# Shaping a minibinder against Piso0_000077

The target is the Piso0_000077 protein from Debaryomycetaceae, or possibly one domain of it.

Target sequence: MLKLLTNRGLSSSISRYAGPISAARFYTKYPQNEQIFVHPHDKVFKLSFSPEENSLPLGYSSTSKDITPGNFQANQAFVSLLHEIIAKNIQDDFCFIMEAGTFANSFMPIYDFREVPRYGRTPEVDSTFGYVQVDSNGKMVPGTYESNNMYRLCNGQGLIKLSDHLHEMVMKNI

Starting binder: QDVNRVIAYFERLLEEGQYETAESFLERLEESKVSRRMLRRFVKRMEELLKNYKYGMGRIRRILRRIKERLRQ

The two are predicted to dock like this:
Amino acid sequence: MLKLLTNRGLSSSISRYAGPISAARFYTKYPQNEQIFVHPHDKVFKLSFSPEENSLPLGYSSTSKDITPGNFQANQAFVSLLHEIIAKNIQDDFCFIMEAGTFANSFMPIYDFREVPRYGRTPEVDSTFGYVQVDSNGKMVPGTYESNNMYRLCNGQGLIKLSDHLHEMVMKNI
Amino acid sequence: QDVNRVIAYFERLLEEGQYETAESFLERLEESKVSRRMLRRFVKRMEELLKNYKYGMGRIRRILRRIKERLRQ
């Protein structure tokens, strides 16, 4: 039935290795954000929104928990994809549809959810993905998203945390 | 939990008497492509919230009813 090895010394439908050795689960969930999976990778940890080992990582860290800017390196391919996903999908985001009602005829910040929300608080600039135009009716204008180059996947408050909508869109594309 | 964030915001609008703002949000939500799963959870939570209001809320209840009917299609 199964036979032979591939470019990792394993067969193809049973590819590099499809047997018991490769079936072991090697990842953990990040304690501070269950959206993030921590994959051991050589001497570092590969971070992804997916349990799939081959998914596009958001970055790498020297530790499996308590990740800070000092021990984290962003994957710029992921950052670019993230902004594309936001640009295409933010108009259907439940939370930002709600908030847009207070931003008529102005630019609304699009920010991640790593911090607990507080009424009247302006989001931190390095947790703000970007901005979108809102029309006179409180609707986000498609095609007007502009990314913020000061956005950081990891800051002093920790790692990126996605809305349910953006989380779903990211998982579909990595 | 996006539903939790939105329900908390909506409850604050009601407590502050900002009914027109609350109604506008529901209308924009009605016109949106928010997922059916999210809308079902939101409608359920809204119906629970509105049990705390004996009087008023007629327009809000009517908009929720329209959203609920769309979810049956």

All structures and outcomes here are computed predictions, not laboratory measurements.

## Around the target's Met98

What happens when Y9H, R12K, F25V and R28K arrive together? In the starting binder, our first parent, Tyr9 touches the target's Met98, Arg12 its Tyr119, and Phe25 its Ile97 and Met98. Arg28 hydrogen-bonds to the target's Ile97 backbone. The design ranks far lower. Val25 loses Ile97 and Lys28 bonds to the target's Asn137 backbone instead, but no swap can be blamed individually.

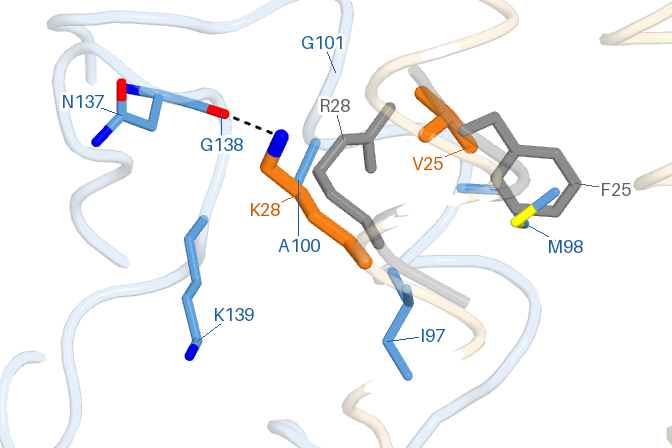
R28K and F25V near the target's Ile97, Met98 and Asn137, with old side chains gray, new ones orange and target residues blue. These views use one predicted model apiece and draw its polar contacts as dashes; a bond that most other predictions lack is treated as absent in the text.

How does Y9L fare alone, replacing the binder ring that rests on Met98? It is expected to hurt badly. Leu9 only grazes the target's Met98 and Tyr119, and the binder's Phe25 and Arg28 both lose Ile97. The shorter side chain may let the binder settle differently.

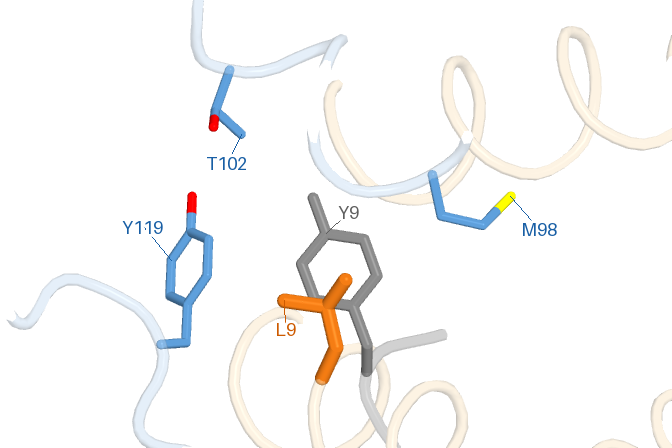
Y9L beside the target's Met98 and Tyr119.

## The start of helix 1

What does D2S do? The binder's Asp2 touches the target's Cys95, Ser163 and Asp164 and hydrogen-bonds to the Asp164 backbone, while lying near the like charges of Asp93 and Asp164. This design ranks much lower. Ser2 still bonds to Asp164 but loses Cys95 and Ser163, suggesting that aspartate's fit outweighs any repulsion.

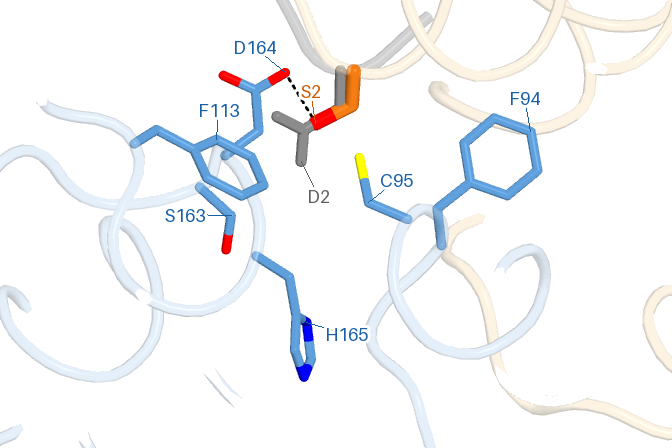
D2S near the target's Cys95, Ser163 and Asp164.

## Over Phe94 and Ile97

What about F25L, E31D, M38Y and F42H together? The binder's Phe25 covers Ile97 and Met98, its Glu31 forms a salt bridge with the target's Lys139, and its Met38 and Phe42 meet the target's Phe94. The set ranks far below the parent. No reliable binding arrangement emerges, so there are no new contacts to interpret.

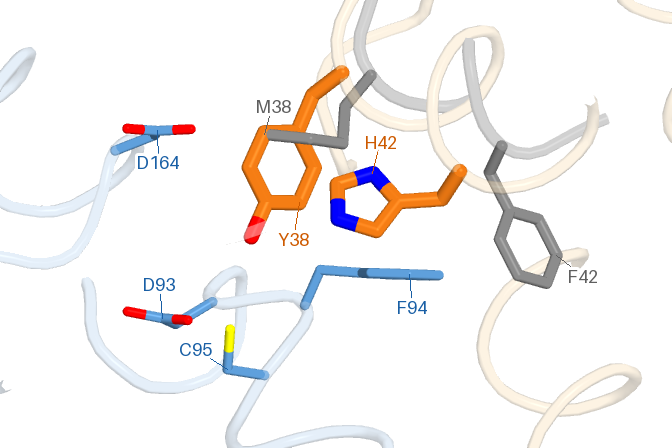
M38Y and F42H around the target's Phe94 and Asp164.

And F42K alone, changing the binder's helix 3 ring that lies against Phe94? It is expected to hurt greatly, and the binder's placement becomes uncertain. A charged lysine is probably a poor partner for this nonpolar surface.

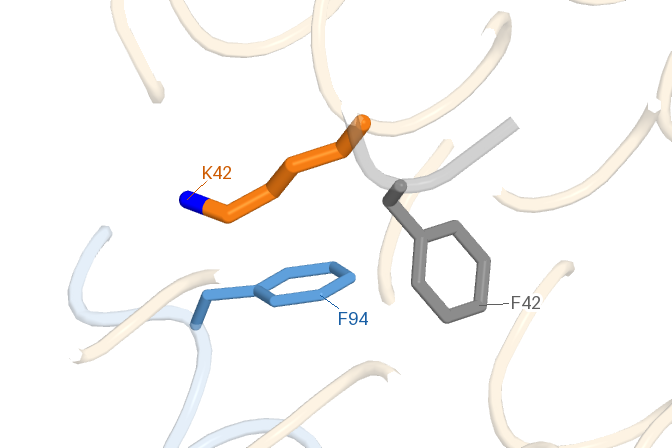
F42K beside the target's Phe94.

What comes of F25Y, which adds a hydroxyl to the binder ring touching Ile97 and Met98? The design ranks lower. Tyr25 keeps those contacts and gains a hydrogen bond to the target's Phe94 backbone. That bond may not repay the extra bulk or the cost of burying a polar group.

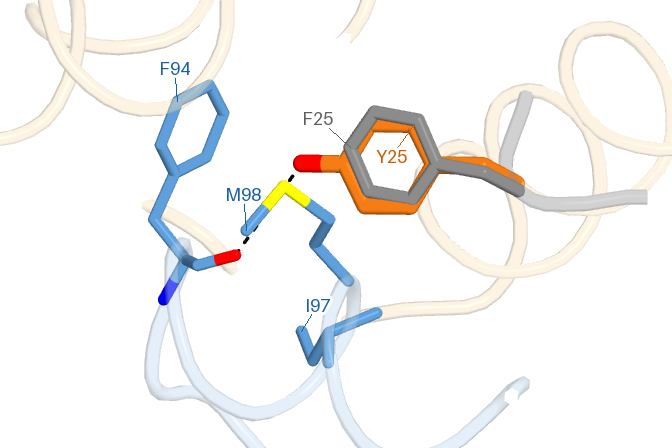
F25Y near the target's Phe94, Ile97 and Met98.

How do Q1G, Y9F, R28W and K33R fare as a group? The binder's Gln1 and Lys33 just brush the target's Asp164 and Asp92, respectively, while Tyr9 meets Met98 and Arg28 bonds to the Ile97 backbone. The combination ranks much lower, with no dependable model of the complex. Losing arginine's hydrogen bonding is one possible cause.

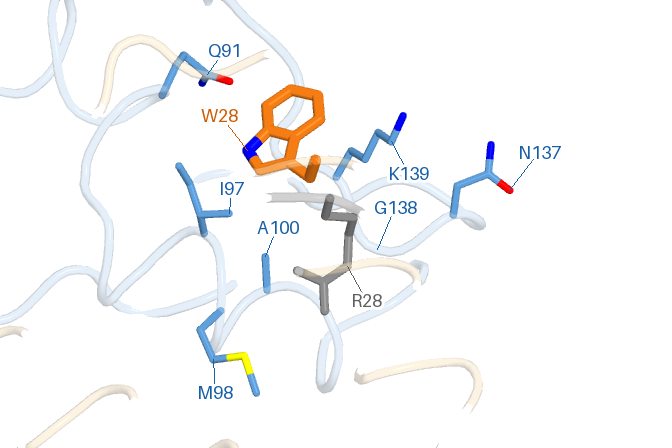
R28W near the target's Ile97, Gly138 and Lys139.

What if F25A removes the binder ring lying across Ile97 and Met98? This is expected to help greatly, and the design becomes the parent. Ala25 touches only Met98, but the binder's Phe10 now reaches Met98 too, its Tyr9 shifts to the target's Glu99, and its Arg5 bonds to the target's Glu115 backbone. The ring may have been holding the surrounding surfaces apart.

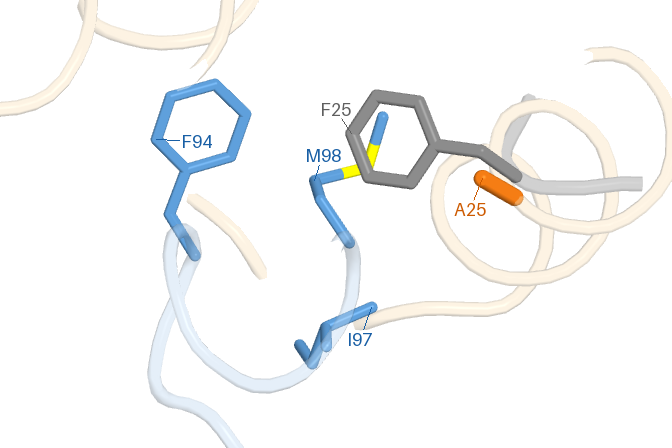
F25A near the target's Phe94, Ile97 and Met98.

## The target's loops and backbone

What do Q1F, R5Q, Y9R and E31L do to this parent? The binder's Gln1 bonds to the target's Leu162 backbone, and its Arg5 to the Phe113 and Glu115 backbone. Its Tyr9 meets Glu99, and its Glu31 skims Lys139. The design falls far lower in rank. The binder cannot be placed with confidence, leaving the cause unresolved.

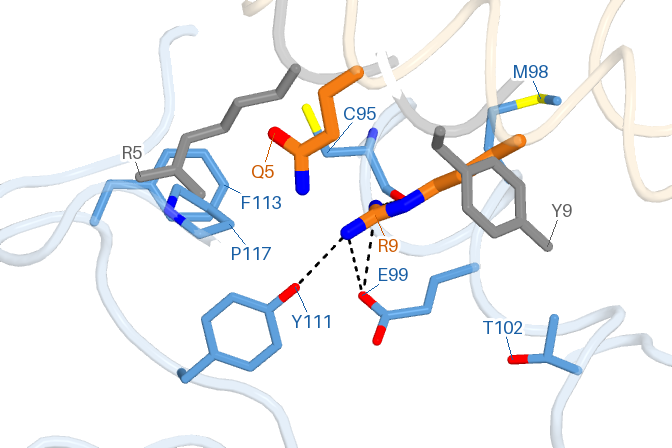
Y9R and R5Q near the target's Glu99, Phe113 and Pro117.

How about R28Q? The binder's Arg28 now hydrogen-bonds to the backbone of the target's Ile97, Met98 and Gly138. The swap is expected to hurt. Gln28 touches Lys139 but makes none of those bonds, probably because it lacks the reach and the spread of donors that arginine offers to backbone carbonyls.

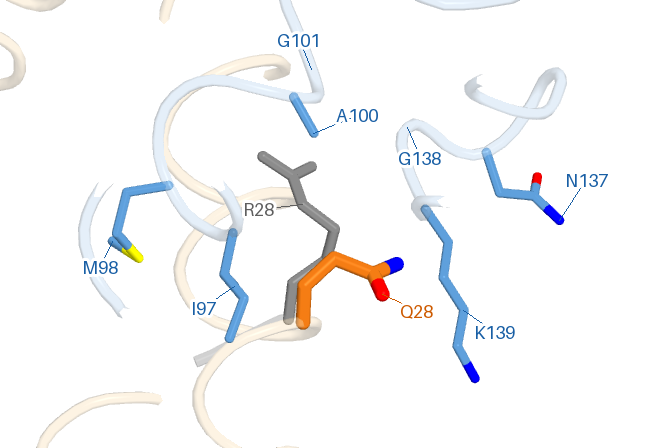
R28Q near the target's Ile97, Met98, Gly138 and Lys139.

What follows from R5W, given that the binder's Arg5 bonds to the Phe113 and Glu115 backbone and lies against the target's Pro117? The design ranks far lower. Trp5 contacts Cys95, Glu99 and Pro117, but the hydrogen bonds are gone. Nonpolar bulk seems a poor substitute for polar links to this loop.

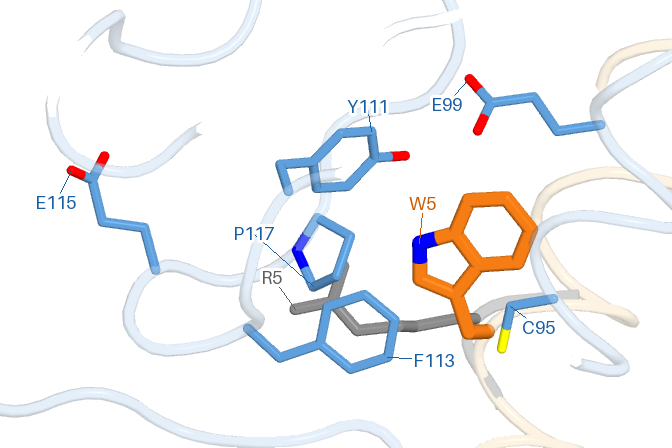
R5W near the target's Cys95, Phe113, Glu115 and Pro117.

## Along helix 2 and the following loop

What is the effect of S32E, where the binder's serine lightly brushes Ile97? It is expected to hurt considerably. Glu32 makes fuller contact with Ile97, yet the binder's Ala25 and Phe42 lose Met98, and its Met38 loses Asp164. A larger, charged group against isoleucine may nudge the binder out of position.

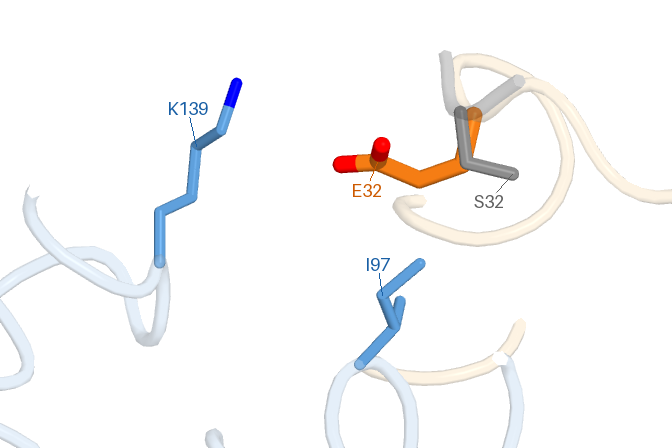
S32E near the target's Ile97 and Lys139.

And L29Q, at a binder leucine that meets both Phe94 and Met98? This one ranks much lower. Gln29 keeps Met98 but loses Phe94, and its polar amide probably suits this greasy patch poorly.

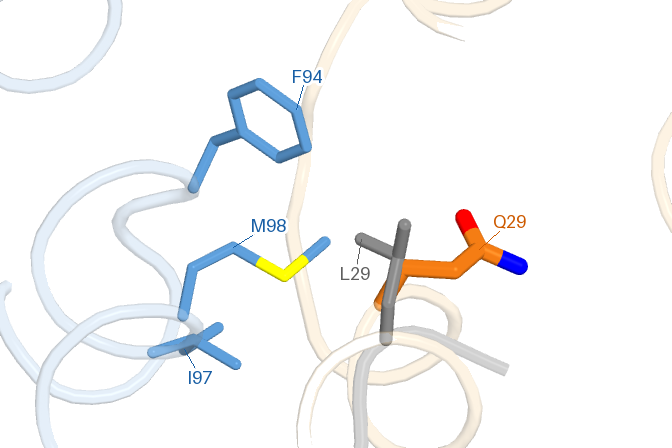
L29Q near the target's Phe94 and Met98.

What does T21S change, when the binder's Thr21 only grazes the target's Thr102? The design ranks far lower. Ser21 has no lasting contact with the target, and the binder's Met38 and Phe42 lose Asp164 and Met98, respectively, although Tyr9 gains a bond to the Met98 backbone. These shifts do not readily explain why one methyl group matters so much.

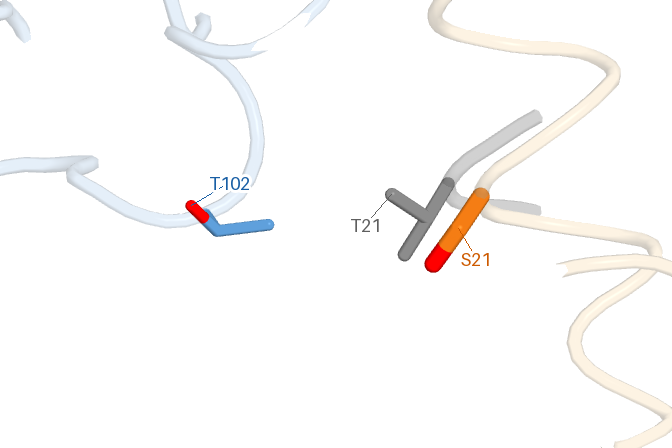
T21S beside the target's Thr102.

## From Met98 to Tyr119

Where do V3Q, Y9K, A25L and R28V leave the design? The binder's Val3 skims Phe94, Tyr9 meets Glu99, Ala25 meets Met98, and Arg28 bonds to the target's backbone. Together the swaps are expected to hurt badly, and no trustworthy arrangement is found. Renewed bulk at 25 and the loss of arginine at 28 are plausible contributors.

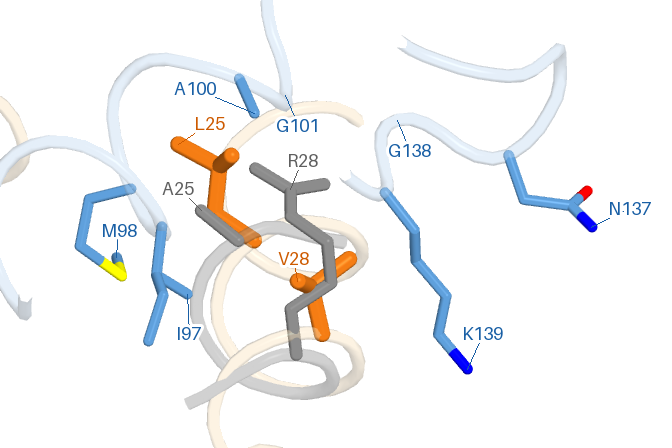
R28V and A25L near the target's Ile97, Met98 and Gly138.

What about Y9L, R12Y, E30L and N52S? The binder's Tyr9 touches Glu99 and its Arg12 touches Tyr119, while its Glu30 and Asn52 have no steady partner on the target. This design ranks higher and becomes the parent, with all four swaps carried forward.

Leu9 now contacts the target's Met98, Glu99 and Tyr119, and Tyr12 lies against its Tyr119 and Gly120. The binder's Arg5 gains a backbone bond with Tyr119, and its Thr21 reaches the target's Gly101. Leu30 and Ser52 stay off the interface. Closer packing around Tyr119 may explain the gain, though no swap is isolated. Y9L alone ranked far lower in the starting binder, so its value seems to depend on its neighbors.

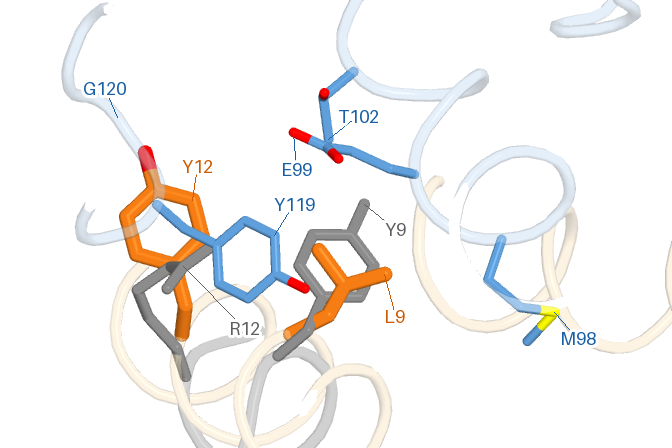
Y9L and R12Y near the target's Met98, Glu99, Tyr119 and Gly120.

## Beside Asp164

What does D2L do? The binder's Asp2 still touches Cys95, Ser163 and Asp164, bonding to the Asp164 backbone with like charges nearby. The swap is expected to hurt greatly. Leu2 keeps only Cys95, and the binder's Ala25 and Arg28 both lose Met98. As with serine, removing the charge apparently cannot make up for losing aspartate's fit.

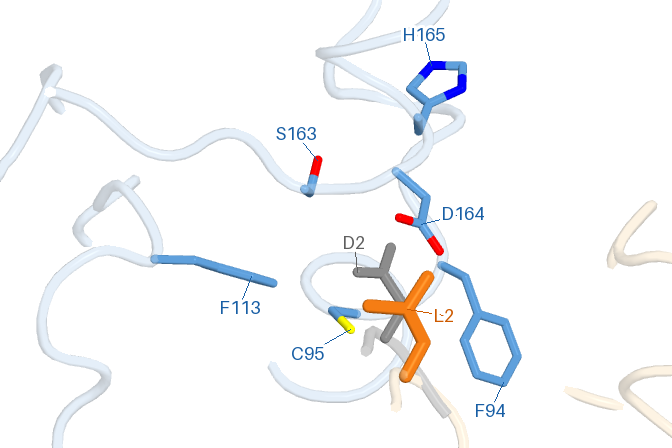
D2L near the target's Cys95, Ser163 and Asp164.

## What the target wants

The best design carries F25A, Y9L, R12Y, E30L and N52S. It ranks far higher than the start, with a confidently predicted interface.

Final binder: QDVNRVIALFEYLLEEGQYETAESALERLLESKVSRRMLRRFVKRMEELLKSYKYGMGRIRRILRRIKERLRQ

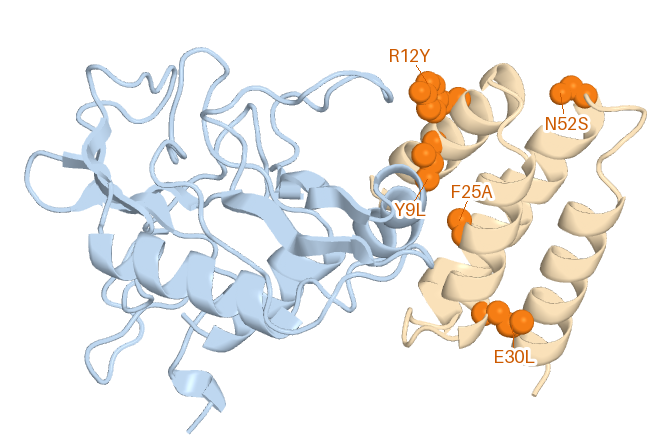
The final complex, with the target pale blue, the binder pale orange and side chains that differ from the start as orange spheres.

The predictions favor nonpolar cover for the target's Phe94 and Met98, supplied by the binder's Val6, Phe10, Leu29, Val34, Met38 and Phe42. Glutamine at 29 and lysine at 42 both rank far lower. Binder position 25 does best small, with alanine beating both aromatic rings. In that setting, Leu9 and Tyr12 are favored as part of a set, lying against the target's Tyr119.

Around this center, the predictions favor precise polar contacts. The binder's Asp2 bonds to the target's Asp164 backbone and is worth keeping despite the nearby negative charges. Its Arg5 bonds to the target's Tyr111, Tyr119 and Pro117 backbone, and its Arg28 to the backbone of Ile97, Met98 and Gly138. Both sites appear to want long hydrogen-bond donors.

The predictions argue against trading these anchors away, trimming the binder's Thr21 to serine, or putting glutamate at its position 32. Even residues that scarcely reach the target can matter, and a new contact may cost better ones elsewhere.